Changing the interface of a minibinder against MraZ

The target was the transcriptional regulator MraZ from Clostridia.

Target sequence: MFIGEYNHNIDSKGRVILPAKFRDILGDCFYITKGNDGCLFVYTTEGWEKLQEKLSKLPLTNPNARRIVRYYTSGAMECVPDNNGRITLSQTLREFAGLEKEIVSIGCNDRAEIWSREKWKEYNSDPVDESLFEDMAEFGL

Starting binder sequence: MEEDFENLDEDTIQFAIFELADEAGLSDEQWDEFFDIVKRRAASGNPVNYRYIREQLEIFIAELA

All structures and outcomes were computed rather than measured, with each effect drawn from a comparison of predicted interfaces.

Step 1 introduced p.Asp11Asn, p.Phe18His, p.Asp22Tyr and p.Trp31Phe into the starting binder and was disfavored by the calculation. In the binder's first helix, Phe18 had lain against target Asp11, Arg15, Val16, Ile17 and Arg86. Histidine formed a hydrogen bond to that aspartate but lost both arginines, while Phe31 in the second helix no longer reached target Ile17. Thinner packing may have been the cost. The starting design remained the parent, the best design so far.

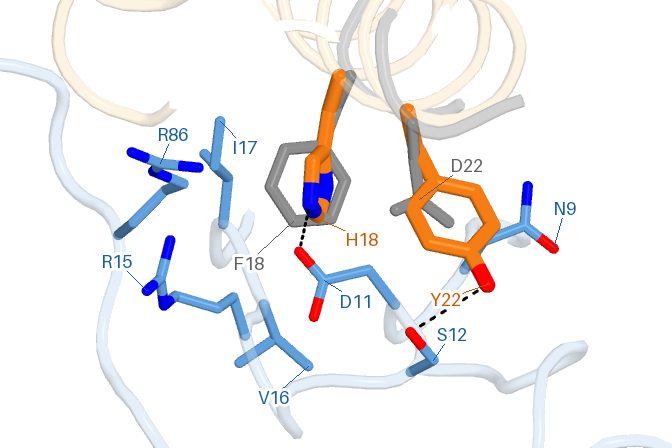
Changes p.Phe18His and p.Asp22Tyr, with old side chains gray, new ones orange, and target residues including Asp11, Ser12 and Ile17 blue. In every panel, a dashed line is a polar contact in that particular model; the text counts only contacts that most of the models share.

Step 2 combined p.Gln14Arg, p.Phe18Tyr and p.Glu19Asp and was predicted to be strongly deleterious. The variant could not be placed reliably on the target. Binder Gln14 had hydrogen-bonded to target Arg23, so an arginine there may have brought two positive charges together.

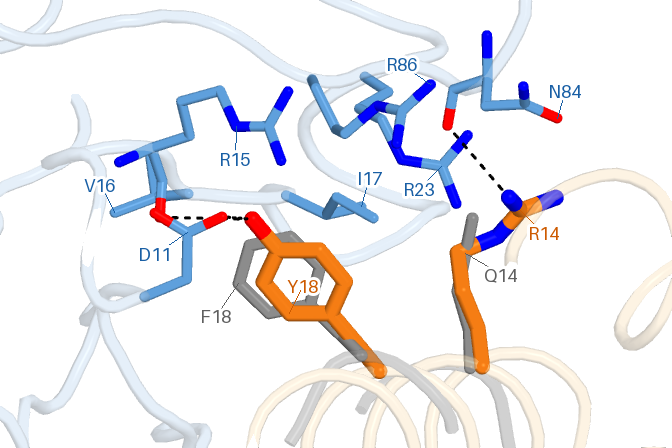
Changes p.Phe18Tyr and p.Gln14Arg with target Ile17, Arg23 and Arg86.

In step 3, p.Asp22Ser, p.Asp28Tyr and p.Asp32Met gave what was expected to be a much weaker binder. Its position was uncertain, but the parent suggested a reason. On the second helix, Asp28 had formed salt bridges with target Lys13 and Arg15, and Asp32 with target Arg86. Uncharged replacements could supply none of these.

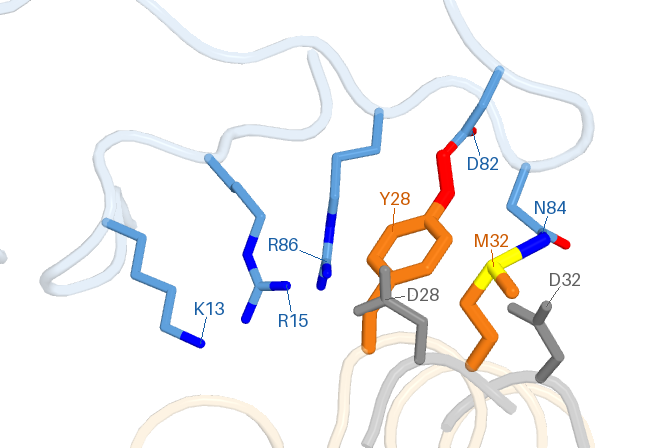
Changes p.Asp28Tyr and p.Asp32Met with target Lys13, Arg15 and Arg86.

Step 4 tried p.Asp11Pro, p.Phe18Tyr and p.Phe35His, which the calculation heavily disfavored. No dependable complex emerged. Proline removed the binder carboxylate near the backbone of target Ala20, and tyrosine added a hydroxyl to a closely surrounded ring, but the loss could not be assigned to either.

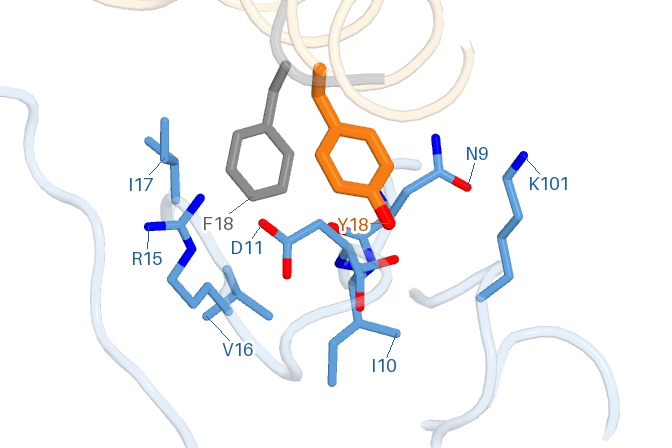
Change p.Phe18Tyr, overlaid on the parent's pose, with target Asp11, Arg15, Val16 and Ile17.

Step 5, comprising p.Gln14Asn, p.Glu19Pro and p.Asp28Arg, was predicted to be highly deleterious and left the binding geometry unresolved. Proline lacks the backbone hydrogen that a helix uses for bonding and may have distorted the first helix. The charge reversal at binder position 28 probably also turned attraction to target Lys13 and Arg15 into repulsion.

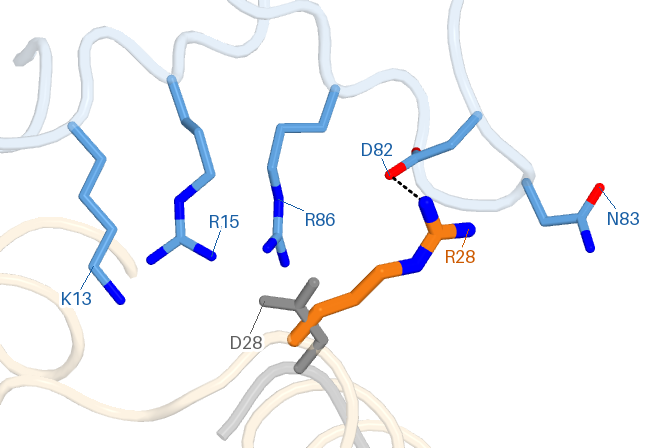
Change p.Asp28Arg with target Lys13, Arg15 and Arg86.

Step 6 made p.Asp11Trp, p.Asp22Ser, p.Asp28Glu and p.Phe35Ser, and a far weaker binder was expected. Without a trustworthy placement, the cause stayed unclear. Tryptophan may have been too bulky for the spot beside target Pro19 and Ala20, and serine may have failed to reproduce the hydrogen bonds from binder Asp22 to target Ser12.

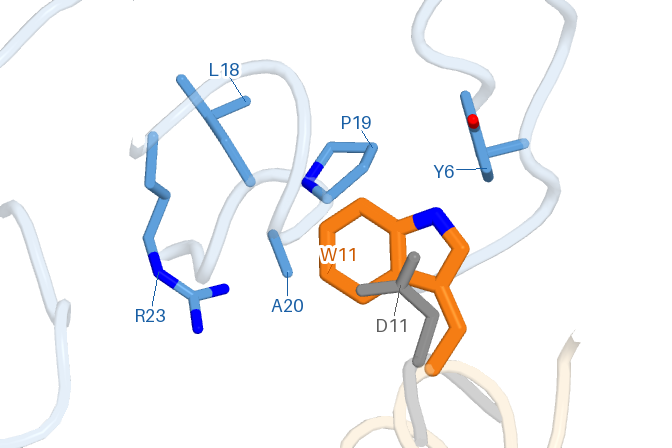
Change p.Asp11Trp, overlaid on the parent's pose, with target Tyr6, Pro19 and Ala20.

Step 7 combined p.Gln14Asp, p.Phe18Leu, p.Trp31Phe and p.Glu58Ala and was strongly favored by the calculation. Binder Asp14 kept the contact with target Ile17 and replaced a hydrogen bond to target Arg23 with a salt bridge. The smaller Leu18 retained all of phenylalanine's partners except target Arg15. Binder Phe31 rested on target Asn84 and Arg86, giving up Ile17, while position 58 in the third helix made no lasting contact before or after.

Salt bridges also appeared from binder Asp11 to target Lys21 and from binder Asp28 to target Arg86. Better charge pairing around more compact hydrophobic side chains was a plausible explanation, although no change was isolated. All four were carried forward in the new parent.

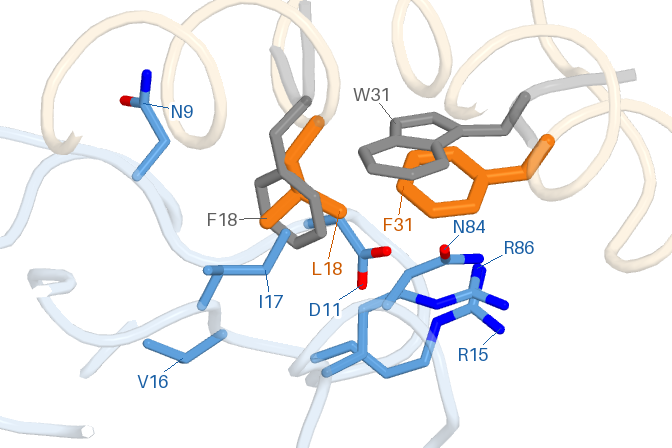
Changes p.Phe18Leu and p.Trp31Phe with target Val16, Ile17, Asn84 and Arg86.

In step 8, p.Glu23Asp, p.Asp28Glu and p.Asp32Met were predicted to be severely deleterious. The variant had no well-defined position. Two changes preserved charge but altered reach, which could have disturbed the salt bridges from binder position 23 to target Lys101 and from position 28 to target Lys13, Arg15 and Arg86. Methionine removed the carboxylate that had engaged target Asn84 and Arg86.

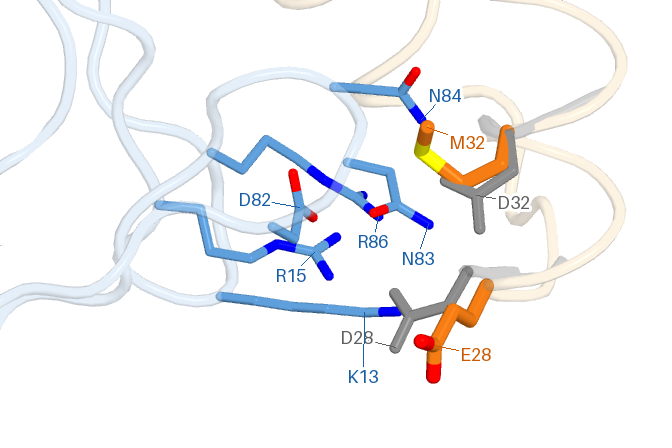
Changes p.Asp32Met and p.Asp28Glu, overlaid on the parent's pose, with target Arg15, Asn84 and Arg86.

Step 9 introduced p.Phe15Asn, p.Glu19Met and p.Gly25Asp, and the product was expected to be a stronger binder. Binder Phe15 had covered target Tyr6, His8, Leu18 and Pro19. Asparagine kept only His8 of these but hydrogen-bonded to both the backbone and side chain of target Asn9. Binder Met19 traded glutamate's hydrogen bond to Asn9 for packing along target Asn9, Ile10, Asp11 and Lys101, a task suited to a long, flexible, uncharged chain.

In the loop after the first helix, binder Asp25 gained a salt bridge to target Lys13. Together these gains apparently outweighed the losses, which included the bridge from binder Asp11 to target Lys21. This variant became the parent.

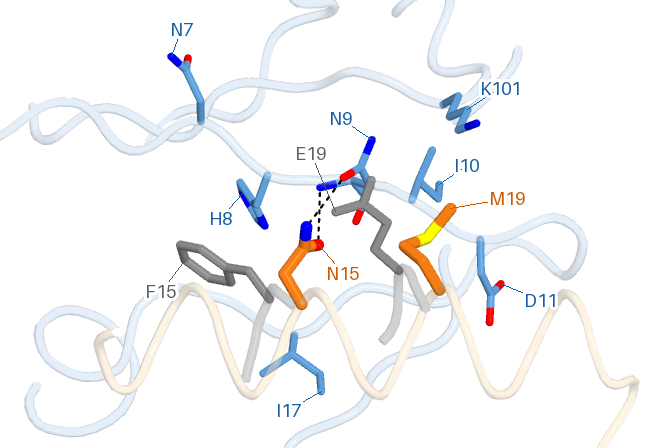
Changes p.Phe15Asn and p.Glu19Met with target His8, Asn9, Ile10 and Lys101.

Step 10 applied p.Asp22Met, p.Asp28Trp and p.Asp32Ser, and the calculation sharply disfavored them, yielding no credible arrangement of the two chains. Binder Asp22 and Asp32 had sat near like charges, target Asp11 and Asp82 respectively. Any relief from removing them seemed small beside the loss of acidic partners for target Lys13, Arg15 and Arg86.

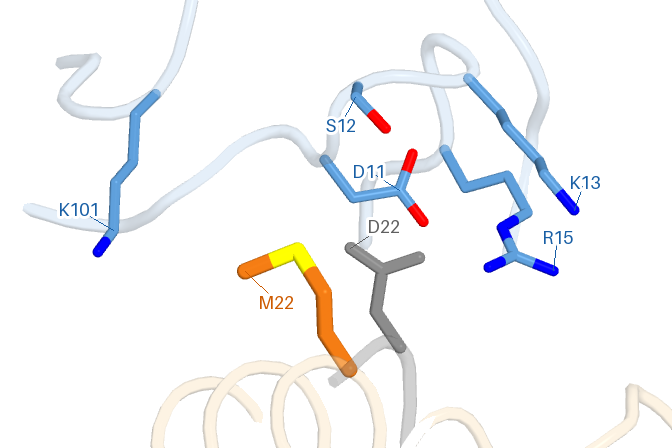
Change p.Asp22Met with target Asp11, Ser12 and Lys13.

Step 11 joined p.Glu6Lys, p.Asn15Gln, p.Met19Glu and p.Gln30Glu in a variant expected to be a much weaker binder. The longer Gln15 reached the backbone of target Asn9 and Ile17 but lost the bond to the Asn9 side chain. Binder Glu19 paired with target Lys101 and surrendered methionine's packing, which the salt bridge apparently did not repay. Binder positions 6 and 30 made no persistent contact.

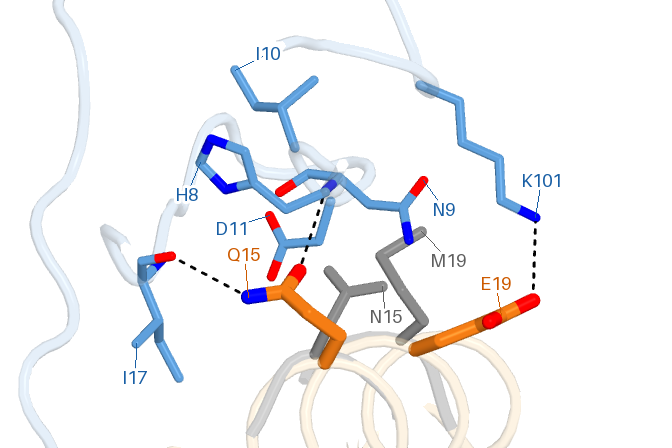
Changes p.Asn15Gln and p.Met19Glu with target Asn9, Ile17 and Lys101.

In step 12, p.Asp11Ala, p.Asp14Asn, p.Asp28Glu and p.Phe35Val were predicted to be strongly deleterious. Binder Ala11 lost hold of target Pro19 and Ala20, and neutral Asn14 lost the salt bridge to target Arg23. Binder Glu28 kept both arginine partners but came close to the like charge of target Asp82, while Val35 still touched target Asn84. Any of the first three changes could have contributed.

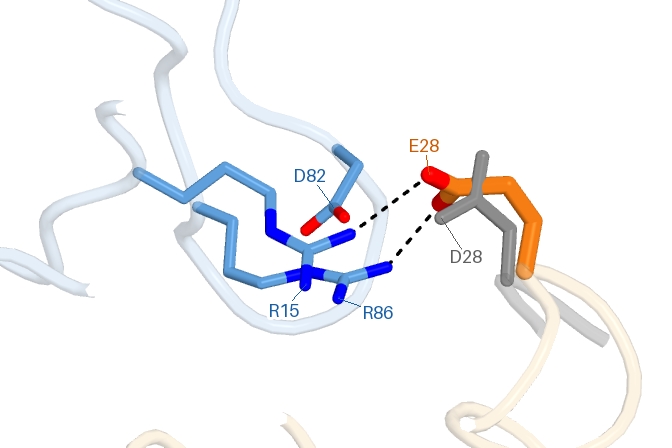
Change p.Asp28Glu with target Arg15, Asp82 and Arg86.

Step 13 consisted of p.Asp11Asn, p.Leu18Arg and p.Phe31Trp and was heavily disfavored by the calculation. The complex was too uncertain for new contacts to be read. Binder Leu18 had nestled against target Arg15 and Arg86, so another arginine there was a likely source of repulsion and crowding.

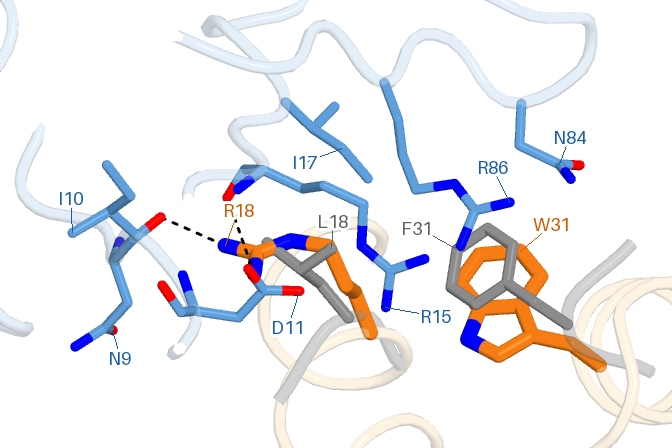
Changes p.Leu18Arg and p.Phe31Trp with target Arg15, Asn84 and Arg86.

With p.Met19Ser, p.Asp28Gln, p.Phe31Gln and p.Asp32Leu, step 14 was expected to yield a far weaker binder. No settled binding mode was found. Two hydrophobic packing residues had become polar and two acids had become neutral, probably undermining contacts both near target Asn9 and around target Asn84 and Arg86.

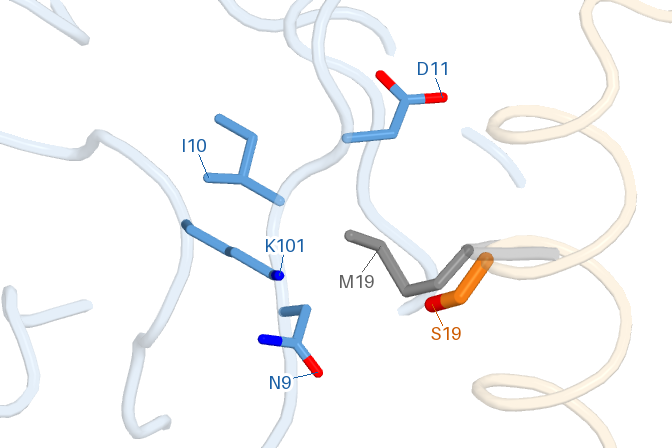
Change p.Met19Ser, overlaid on the parent's pose, with target Asn9, Ile10, Asp11 and Lys101.

Step 15 tested p.Asn15Phe, p.Met19Asp, p.Asp22Tyr and p.Asn46Lys, a set predicted to be highly deleterious. The binder's placement was again unreliable. A short acid at position 19 could hardly have matched methionine's packing and may have repelled target Asp11, while tyrosine at 22 could not keep the salt bridge to target Lys13. Binder Asn46, in a loop, had had no regular target partner.

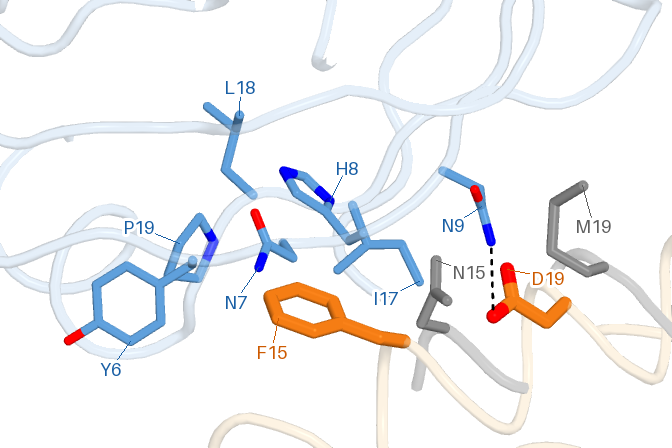
Changes p.Asn15Phe and p.Met19Asp with target His8, Asn9 and Pro19.

Step 16 brought together p.Glu10Arg, p.Asp22Ala and p.Asp28Leu, which the calculation strongly disfavored. Binder Arg10 lay against target Ala20 instead of pairing with Arg23. Binder Ala22 touched only target Asp11, having lost Ser12 and Lys13, and Leu28 merely grazed target Asp82 and Arg86. Salt bridges had vanished at all three positions, the likeliest reason for the decline.

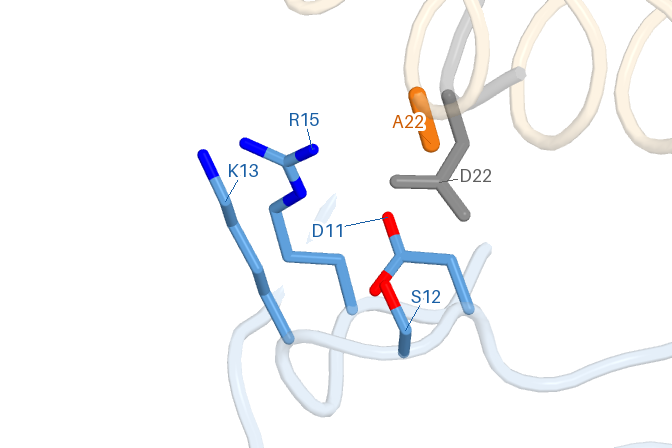
Change p.Asp22Ala with target Asp11, Ser12 and Lys13.

Step 17 made p.Asn15Phe, p.Asp25Gly, p.Glu33Gln and p.Phe35Met and was predicted to be roughly neutral. Binder Phe15 gave up the hydrogen bonds to target Asn9 and leaned on His8 and Pro19, and Gly25 lost the bridge to target Lys13. Binder Met35 preserved the contact with target Asn84, and position 33 remained without a stable partner. Two changes from step 9 had been reversed at little net cost, hinting that Met19 mattered most there, though the accompanying changes left this unproven. The parent was kept.

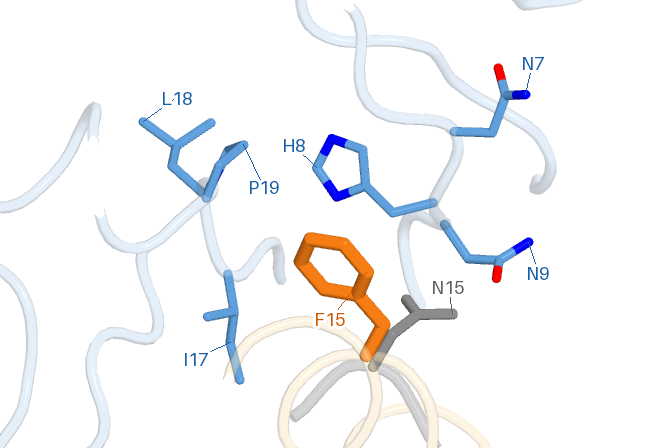
Change p.Asn15Phe with target His8, Asn9 and Pro19.

In step 18, p.Asn15Phe, p.Leu18Met, p.Met19Glu and p.Phe31Trp produced what was expected to be a much weaker binder. Binder Met18 and Trp31 kept their predecessors' partners, and Phe15 spread over target Tyr6, His8, Ile17 and Pro19. Binder Glu19, however, only brushed target Asn9. Since Phe15 had been tolerated in step 17, the missing methionine packing was the leading suspect.

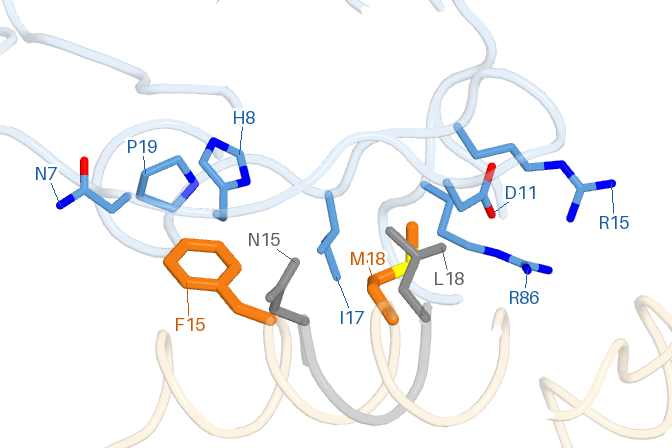
Changes p.Leu18Met and p.Asn15Phe with target His8, Ile17, Pro19 and Arg86.

The best design overall came from step 9 and was strongly favored by the calculation over the start. It carried p.Gln14Asp, p.Phe15Asn, p.Phe18Leu, p.Glu19Met, p.Gly25Asp, p.Trp31Phe and p.Glu58Ala, and its interface was predicted with confidence.

Final binder sequence: MEEDFENLDEDTIDNAILMLADEADLSDEQFDEFFDIVKRRAASGNPVNYRYIREQLAIFIAELA

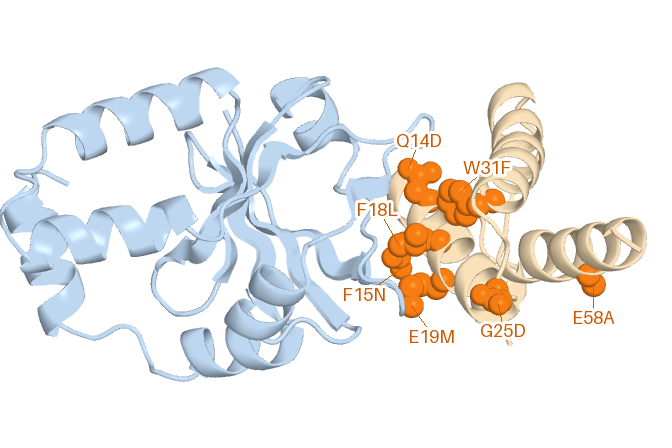
The final complex, with the target pale blue, the binder pale orange, and side chains that differ from the start as orange spheres.

Against MraZ, the predictions favored a compact hydrophobic center on the binder: leucine at 18 against target Val16 and Ile17, methionine at 19 along target Asn9 to Asp11, and phenylalanine at 31 on target Asn84 and Arg86. Around it they favored acids, with binder Glu10 and Asp14 facing target Arg23, Asp22 engaging target Ser12 and Lys13, and Asp28 bridging target Arg15 and Arg86. Binder Asp11 and Asp32 added hydrogen bonds to the target's Ala20 backbone and Asn84. There appeared to be room for asparagine or phenylalanine at binder position 15, aspartate or glycine at 25, and phenylalanine or methionine at 35.

The predictions argued against removing the binder's acids at 22, 28 and 32, lengthening Asp28 to glutamate, placing arginine at 10, 14, 18 or 28, and replacing Met19 with a polar or acidic residue. Because changes always came in groups, each of these preferences remained an inference from combinations.